User: The target is a SET domain-containing protein from Chromatiaceae: MFDHPQEMHPMTAPDNKPNIGRLRERVAKGPSSLHGQGCFARVAFRAGDFIGTYQGREARRDGTYVLWISSDGKHWIGRSGRNLLRWLNHSNRPNAVFDGFDLYALTDIGIGEEITFDYTAGADHQR

The starting design is a 92-residue minibinder: GVEFLDGLTRLVLGEAADDFEVWLIPAKGGRSSEKRYFLVVEARTEENAAARLARFRRYIEERFPDARLLDATDMHLVFLVDEASAERLAAQ

This is the structural model for those sequences.
């Protein structure tokens, strides 16, 4: 008797997001005046627009591209970024914010403008 | 659309309100089907900004316990709030 468990496809558990196209059509890696490489808008975003999800593998320890999130300040979930959002740079006056691993615009962001966030939200875990 | 909350700002900060911008932004897209909003508080100047942001943060946390703090710097706060909280904030 063969037992064929239902195969789990990555696409069968997608986020319930509007179809906004692929991330590479919306943002790009490029040289940054802030730091090294950055993440830049390829389309205009309006304040409040969803930009993308920080995708990657679960991280158990810190690393250059690990984004840490917590809902209670005690329990941290890390993700080692593997998409274009890994190039996001820090700003004290960011134009974007993460809700969990989902990035949203805080201001209108024009084509060619660098997208930034406040990386210090996870700073105590990085120490 | 973006909605500026000048009334709330004056309520919390008094005459210091002119050194701040406070607004609501409807969150569009993402995982949730519920209407959610970012409450953004941003200082225009560095003078006394951190202390005044701490006062604003306390006000929100005391009056809107379901608001989720997403970001806090010496110049900047962002909360995630539900529609009912956004309506109360806008009605100040």
């Amino acid at each position: 008797m063969f037992d064929h468990p239902q195969e789990m496809h990555p696409m069968t558990a997608p986020d319930n997001k509007p179809n906004i196209g692929r991330l590479r059509e919306r943002v790009a890696k490029g040289p940054s005046s802030l730091h090294g490489q950055g993440c830049f808008a390829r389309v205009a975003f309006r304040a409040g627009d969803f930009i993308g999800t920080y995708q990657g593998r679960e991280a158990r320890r810190d690393g250059t591209y690990v984004l840490w999130i917590s809902s209670d300040g005690k329990h941290w979930i890390g993700r080692s970024g593997r998409n274009l959002l890994r190039w996001l740079n820090h700003s004290n006056r960011p134009n974007a914010v993460f809700d969990g691993f989902d990035l949203y615009a805080l201001t209108d962001i024009g084509i060619g403008e660098e997208i930034t966030f406040d990386y210090t939200a996870g700073a105590d875990h990085q120490r | 659309g973006v909605e500026f909350l000048d009334g709330l700002t004056r309520l919390v900060l008094g005459e210091a309100a002119d050194d701040f911008e406070v607004w609501l932004i409807p969150a569009k897209g993402g995982r949730s089907s519920e209407k959610r909003y970012f409450l953004v508080v941003e200082a225009r100047t560095e003078e006394n900004a951190a202390a005044r942001l701490a006062r604003f943060r306390r006000y929100i946390e005391e009056r809107f316990p379901d608001a989720r703090l997403l970001d806090a710097t010496d110049m900047h706060l962002v909360f995630l709030v539900d529609e009912a909280s956004a309506e109360r904030l806008a009605a100040q």

Where do they meet?

Advisor: The binder's sheet lies across target Val97, Tyr104 and Leu106, with the target's acidic Asp99 and Asp118 alongside. A binder loop pairs with the backbone of target Gly48 and Phe50, and other contacts reach target Arg93 and Pro94. All structures and binding outcomes here come from computational prediction, not measurement. Each variant is compared with the reference, the best design so far.

User: Does L80Q cost us anything in binding to the target?

Advisor: Yes, predicted binding drops. Binder Leu80, on the fourth strand, only grazes target Asp99, and glutamine does the same, so the contacts don't explain the loss.

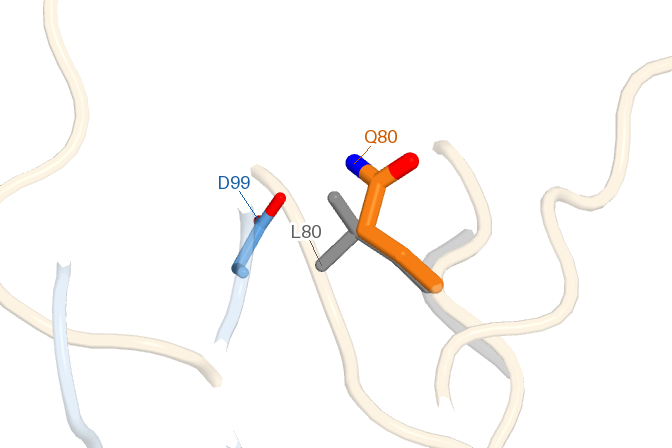
L80Q near target Asp99, with the old side chain gray, the new one orange and the target blue. These views use one predicted model apiece and draw its polar contacts as dashes; the description keeps to bonds found in a majority of the models.

User: Do L70V and D71R compromise recognition of the target?

Advisor: Yes, predicted recognition suffers badly. On the binder's third strand, Leu70 rests against target Val97 and Asp99, whereas valine hardly reaches the surface. Next door, arginine replaces a like-charge pairing with a salt bridge to target Asp118 and hydrogen-bonds to the backbone of target Asn92. That looks favorable, so lost packing is the likelier cause, though the mutations aren't separated.

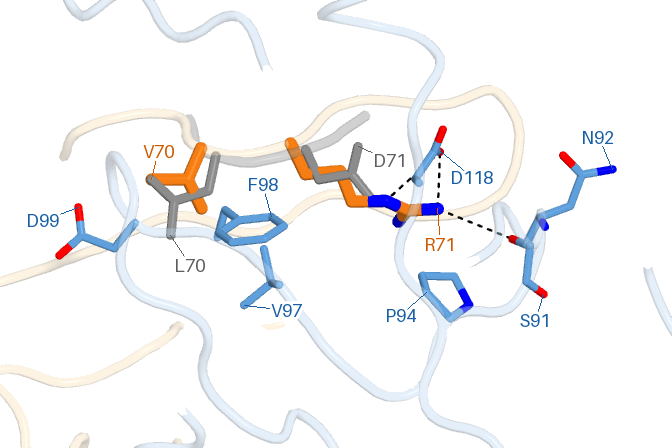
L70V and D71R with target Asn92, Pro94, Val97, Asp99 and Asp118.

User: Would G30S with L70V disrupt binding?

Advisor: Yes, severely, in the model. Binder Val70 keeps target Val97 but loses Asp99. Serine in the binder's loop brushes target Asn16, and that loop gives up its backbone bond to target Phe50 and its packing on Tyr104. Either mutation could contribute.

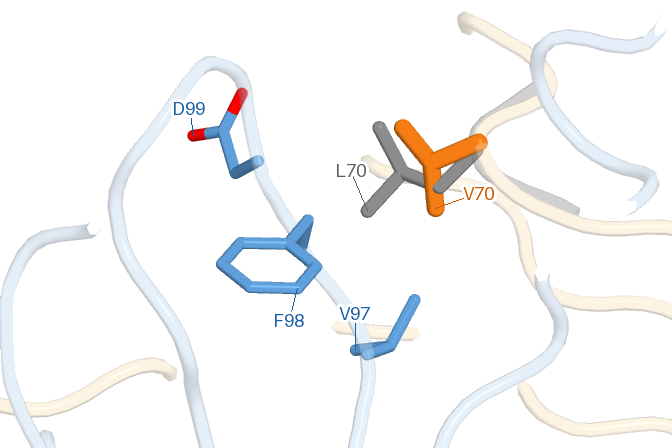
L70V beside target Val97, Phe98 and Asp99.

User: Would you expect F38M with L70A to loosen the binder's hold?

Advisor: Yes, the predicted hold is much looser. Binder Phe38, on the second strand, lies against target Val97 and Tyr104. Methionine only skims them, and alanine at binder position 70 likewise scarcely reaches Val97. Together they probably hollow out the hydrophobic center of the interface.

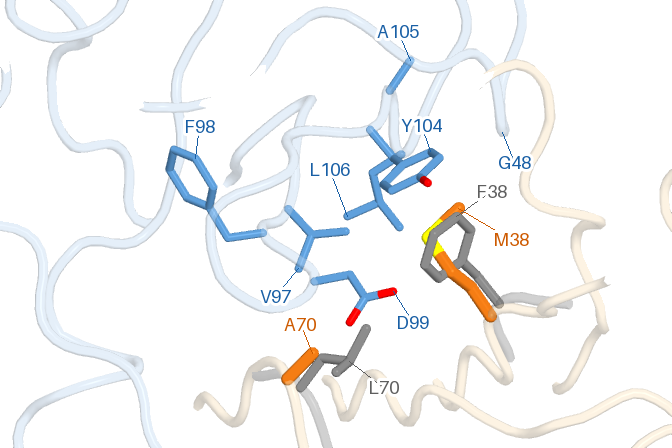
F38M and L70A with target Val97, Asp99, Tyr104 and Leu106.

User: Does R31K cost any binding?

Advisor: No, predicted binding holds about level. Binder Arg31, in the loop, forms a salt bridge with target Asp102 but sits near the target's positive Lys17. Lysine touches both without the bridge, which suggests that bridge adds little overall. The reference keeps arginine.

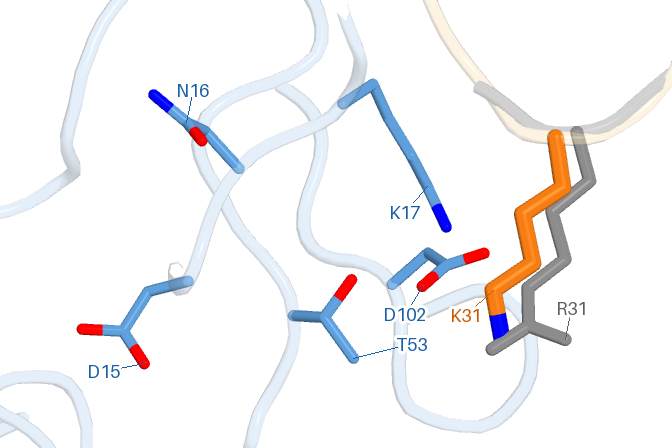
R31K near target Lys17 and Asp102.

User: Do G29V and H76F compromise recognition?

Advisor: Yes, modelled recognition is poorer. On the binder's fourth strand, phenylalanine sits on target Pro94 as histidine does. In the loop, binder Val29 meets target Tyr104, but binder Ala27 loses that contact and the backbone bond to target Phe50 disappears. Glycine's flexibility may help seat the loop, though H76F could share the blame.

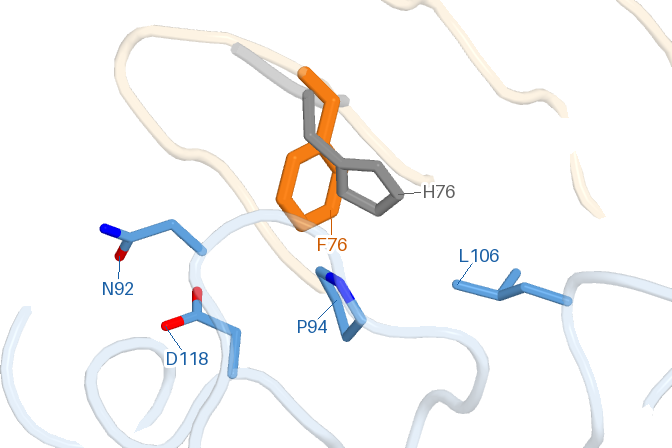
H76F with target Asn92, Pro94, Leu106 and Asp118.

User: Would L80Y disrupt binding to the target?

Advisor: Yes, computed binding falls sharply. Tyrosine, like leucine, makes only glancing contact with target Asp99, so again the contacts offer no explanation. Since glutamine also fares worse, leucine may support the binder's own fold.

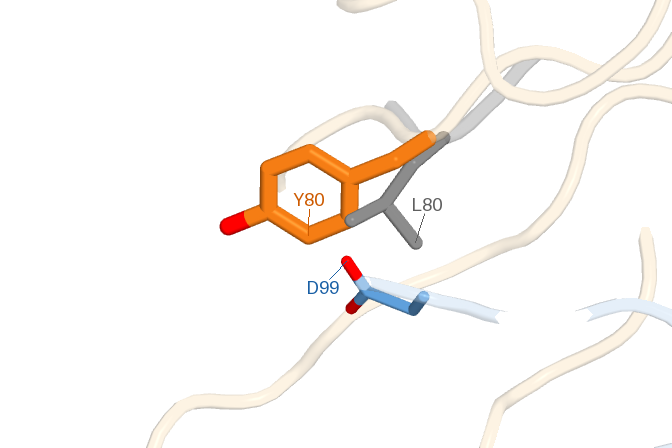
L80Y beside target Asp99.

User: Would you expect G30E with E42Q to loosen the hold?

Advisor: Yes, it is predicted to loosen. Binder Glu42, on the second strand, has a salt bridge to target Arg93; glutamine trades it for packing there and a hydrogen bond to the backbone of target Asn92. With glutamate replacing binder Gly30, the loop again loses its bond to target Phe50 and its packing on Tyr104. New hydrogen bonds elsewhere apparently don't compensate, and either mutation may be responsible.

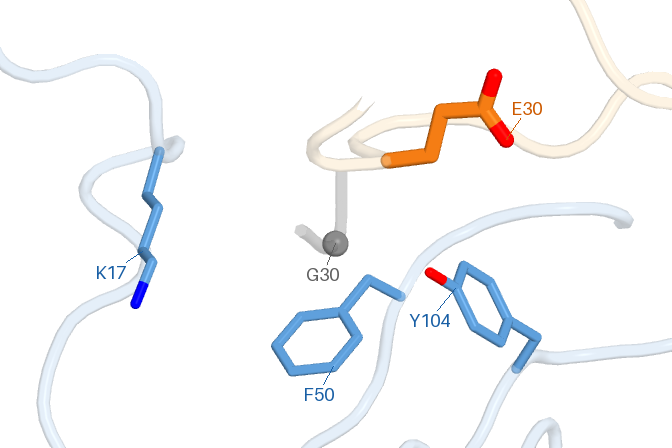
G30E near target Lys17, Phe50 and Tyr104.

User: Does E15D cost us anything?

Advisor: No, expected binding is about the same. Binder position 15 lies in the second helix, where neither acid makes lasting contact with the target. The starting design remains the reference.

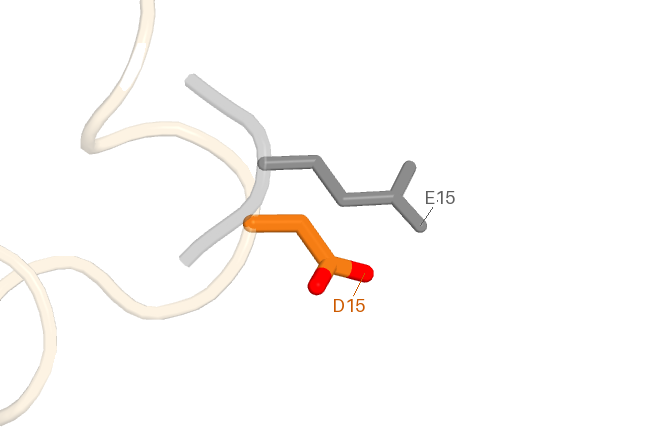
E15D, with no target residue close enough to draw.

User: Does R31S compromise recognition?

Advisor: No, predicted recognition is essentially unaffected. Serine replaces the salt bridge to target Asp102 with a hydrogen bond and removes the positive charge near target Lys17. As with lysine, the position appears tolerant, and the reference stays.

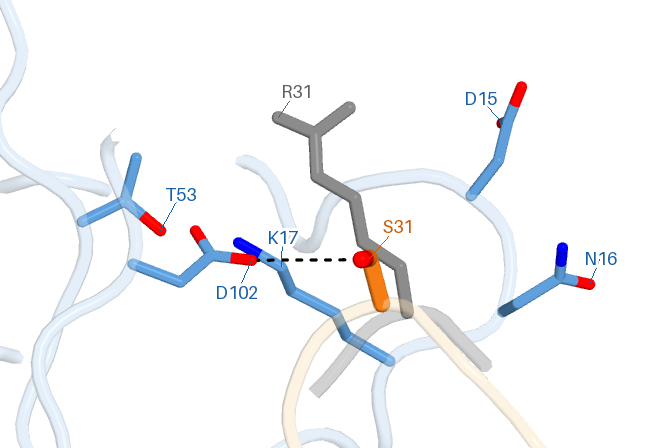
R31S near target Lys17 and Asp102.

User: Would K28R with V78A disrupt binding?

Advisor: No, the pair enhances predicted binding. Binder Lys28 holds the loop to target Gly48 and Phe50 through its backbone. Arginine keeps those bonds and adds a salt bridge to target Asp49 and a hydrogen bond to the backbone of target Ala47, despite approaching the target's positive Arg46.

On the fourth strand, binder Ala78 surrenders most of valine's packing on target Val97 and Leu106, while binder Phe38 and Trp23 pick up contacts with Leu106. Arginine's broad hydrogen-bonding head is a plausible source of the gain, but neither mutation appears alone. Both carry forward in the new reference.

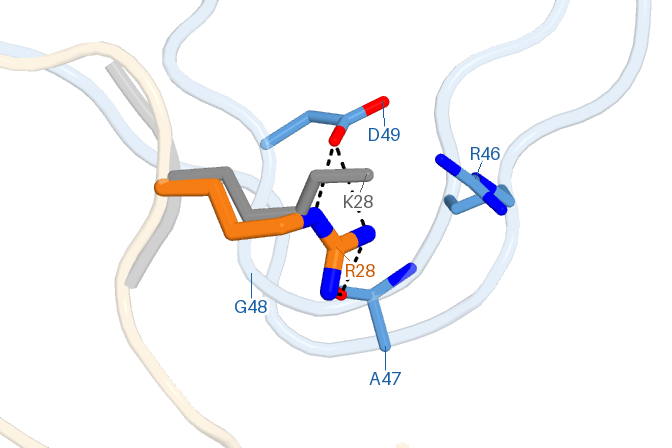
K28R with target Arg46, Ala47, Gly48 and Asp49.

User: Would you expect F38Y with R68N to loosen that hold?

Advisor: Yes, the modelled hold weakens greatly. Binder Tyr38 hydrogen-bonds to target Asp99 but loses phenylalanine's packing on target Val97. On the third strand, binder Arg68 has a salt bridge to that same aspartate, which the short, neutral asparagine cannot keep. Either loss could outweigh the new bond.

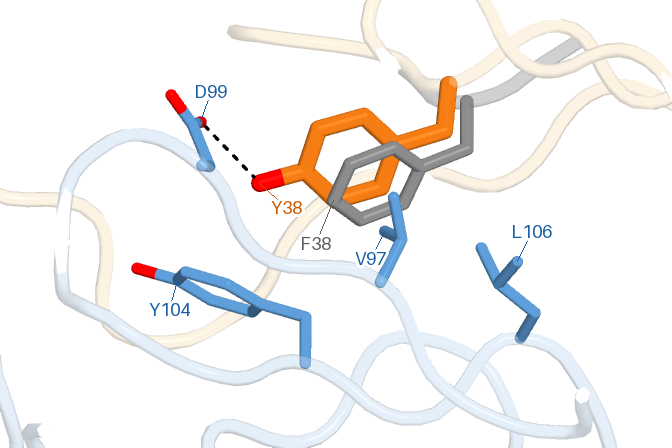
F38Y with target Val97, Asp99, Tyr104 and Leu106.

User: Does D71S cost us anything in binding?

Advisor: No, it gains predicted binding. Binder Asp71 puts a negative charge against target Asp118. Serine keeps the contact and offers a hydrogen bond instead, and the backbone of binder Ala72 now bonds to Asp118 too. Exchanging repulsion for hydrogen bonding probably explains the gain. D71S joins K28R and V78A in the reference.

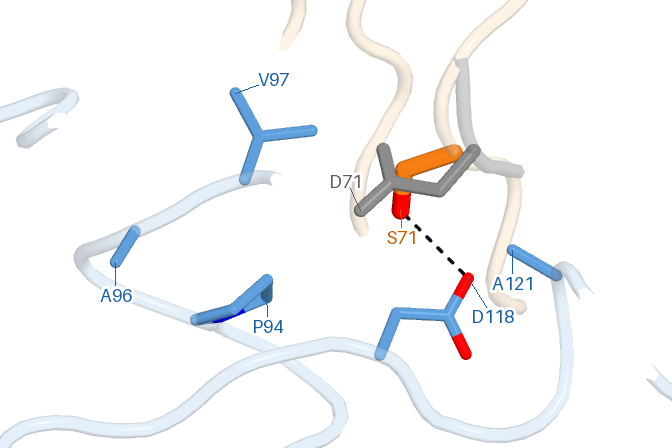
D71S with target Pro94, Val97 and Asp118.

User: Do I25N and R44W compromise recognition?

Advisor: Yes, computed recognition declines. Binder Ile25, on the first strand, nestles against target Ala47 and Leu106, while the polar asparagine retains only Ala47. Binder Arg44, in a loop, bonds through its backbone to target Arg93, which tryptophan merely brushes. Both losses may matter.

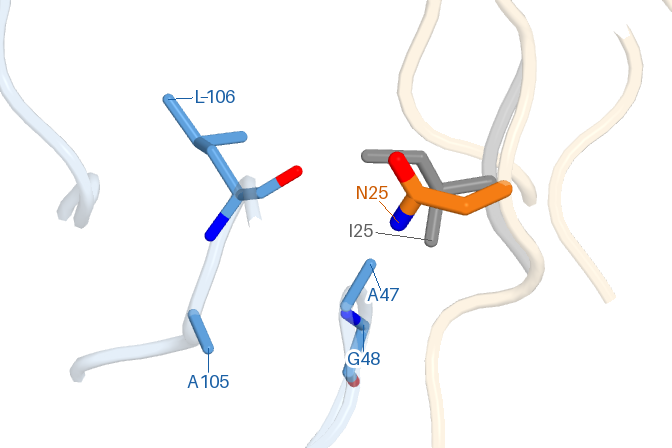
I25N near target Ala47 and Leu106.

User: Would L70Y disrupt binding?

Advisor: Yes, predicted binding is heavily disrupted. Tyrosine still lies against target Val97 and Asp99 and even hydrogen-bonds to the latter, but binder Arg68 loses its salt bridge to that aspartate. The ring may be too bulky for this spot.

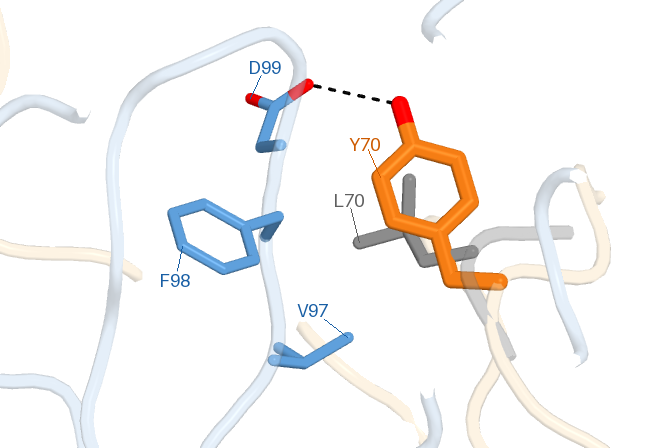
L70Y beside target Val97, Phe98 and Asp99.

User: Would you expect L70F to loosen the hold?

Advisor: Yes, the predicted hold is far weaker. Phenylalanine keeps leucine's contacts with target Val97 and Asp99, and the salt bridge from binder Arg68 survives, so the contacts alone don't account for it. With both aromatics faring so poorly, shape seems a likelier problem than tyrosine's hydroxyl.

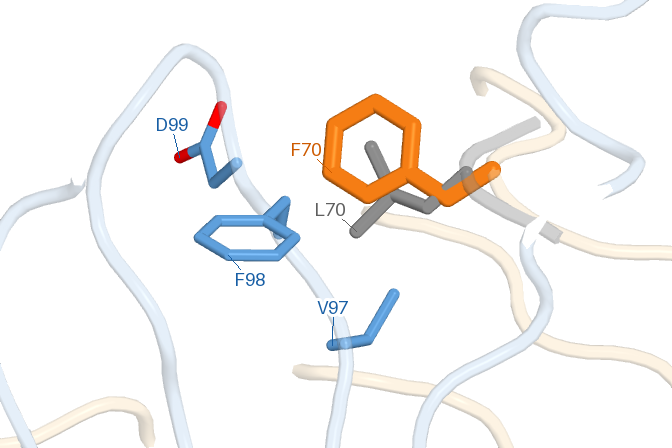
L70F beside target Val97, Phe98 and Asp99.

User: Which design comes out best overall?

Advisor: The one carrying K28R, D71S and V78A, predicted to bind far better than the start: GVEFLDGLTRLVLGEAADDFEVWLIPARGGRSSEKRYFLVVEARTEENAAARLARFRRYIEERFPDARLLSATDMHLAFLVDEASAERLAAQ

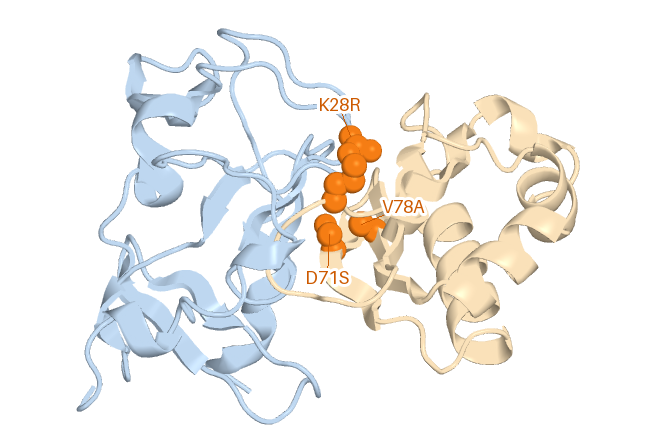
The final complex, with the target pale blue, the binder pale orange and the K28R, D71S and V78A side chains as orange spheres.

User: What does this target want from a binder?

Advisor: The predictions favor a closely fitted hydrophobic center: binder Phe38 and Leu70 over target Val97, with Phe38 also covering target Tyr104 and joining binder Ile25 on target Leu106. Leucine is the preferred side chain at binder position 70, where aromatics do much worse, as does every paired variant with a smaller residue. Binder position 78 can be small, at least alongside K28R.

Around that center, they favor polar partners for the target's acids: binder Arg28 for Asp49, binder Arg68 for Asp99, and a small neutral hydrogen-bonder, binder Ser71, for Asp118. Binder positions 15 and 31 tolerate the substitutions tried.

They argue against an acid facing target Asp118 and against glutamine or tyrosine in place of binder Leu80. More tentatively, since the evidence comes from paired mutations, they favor keeping binder Gly29 and Gly30, which seem to let the loop pair with the target's backbone.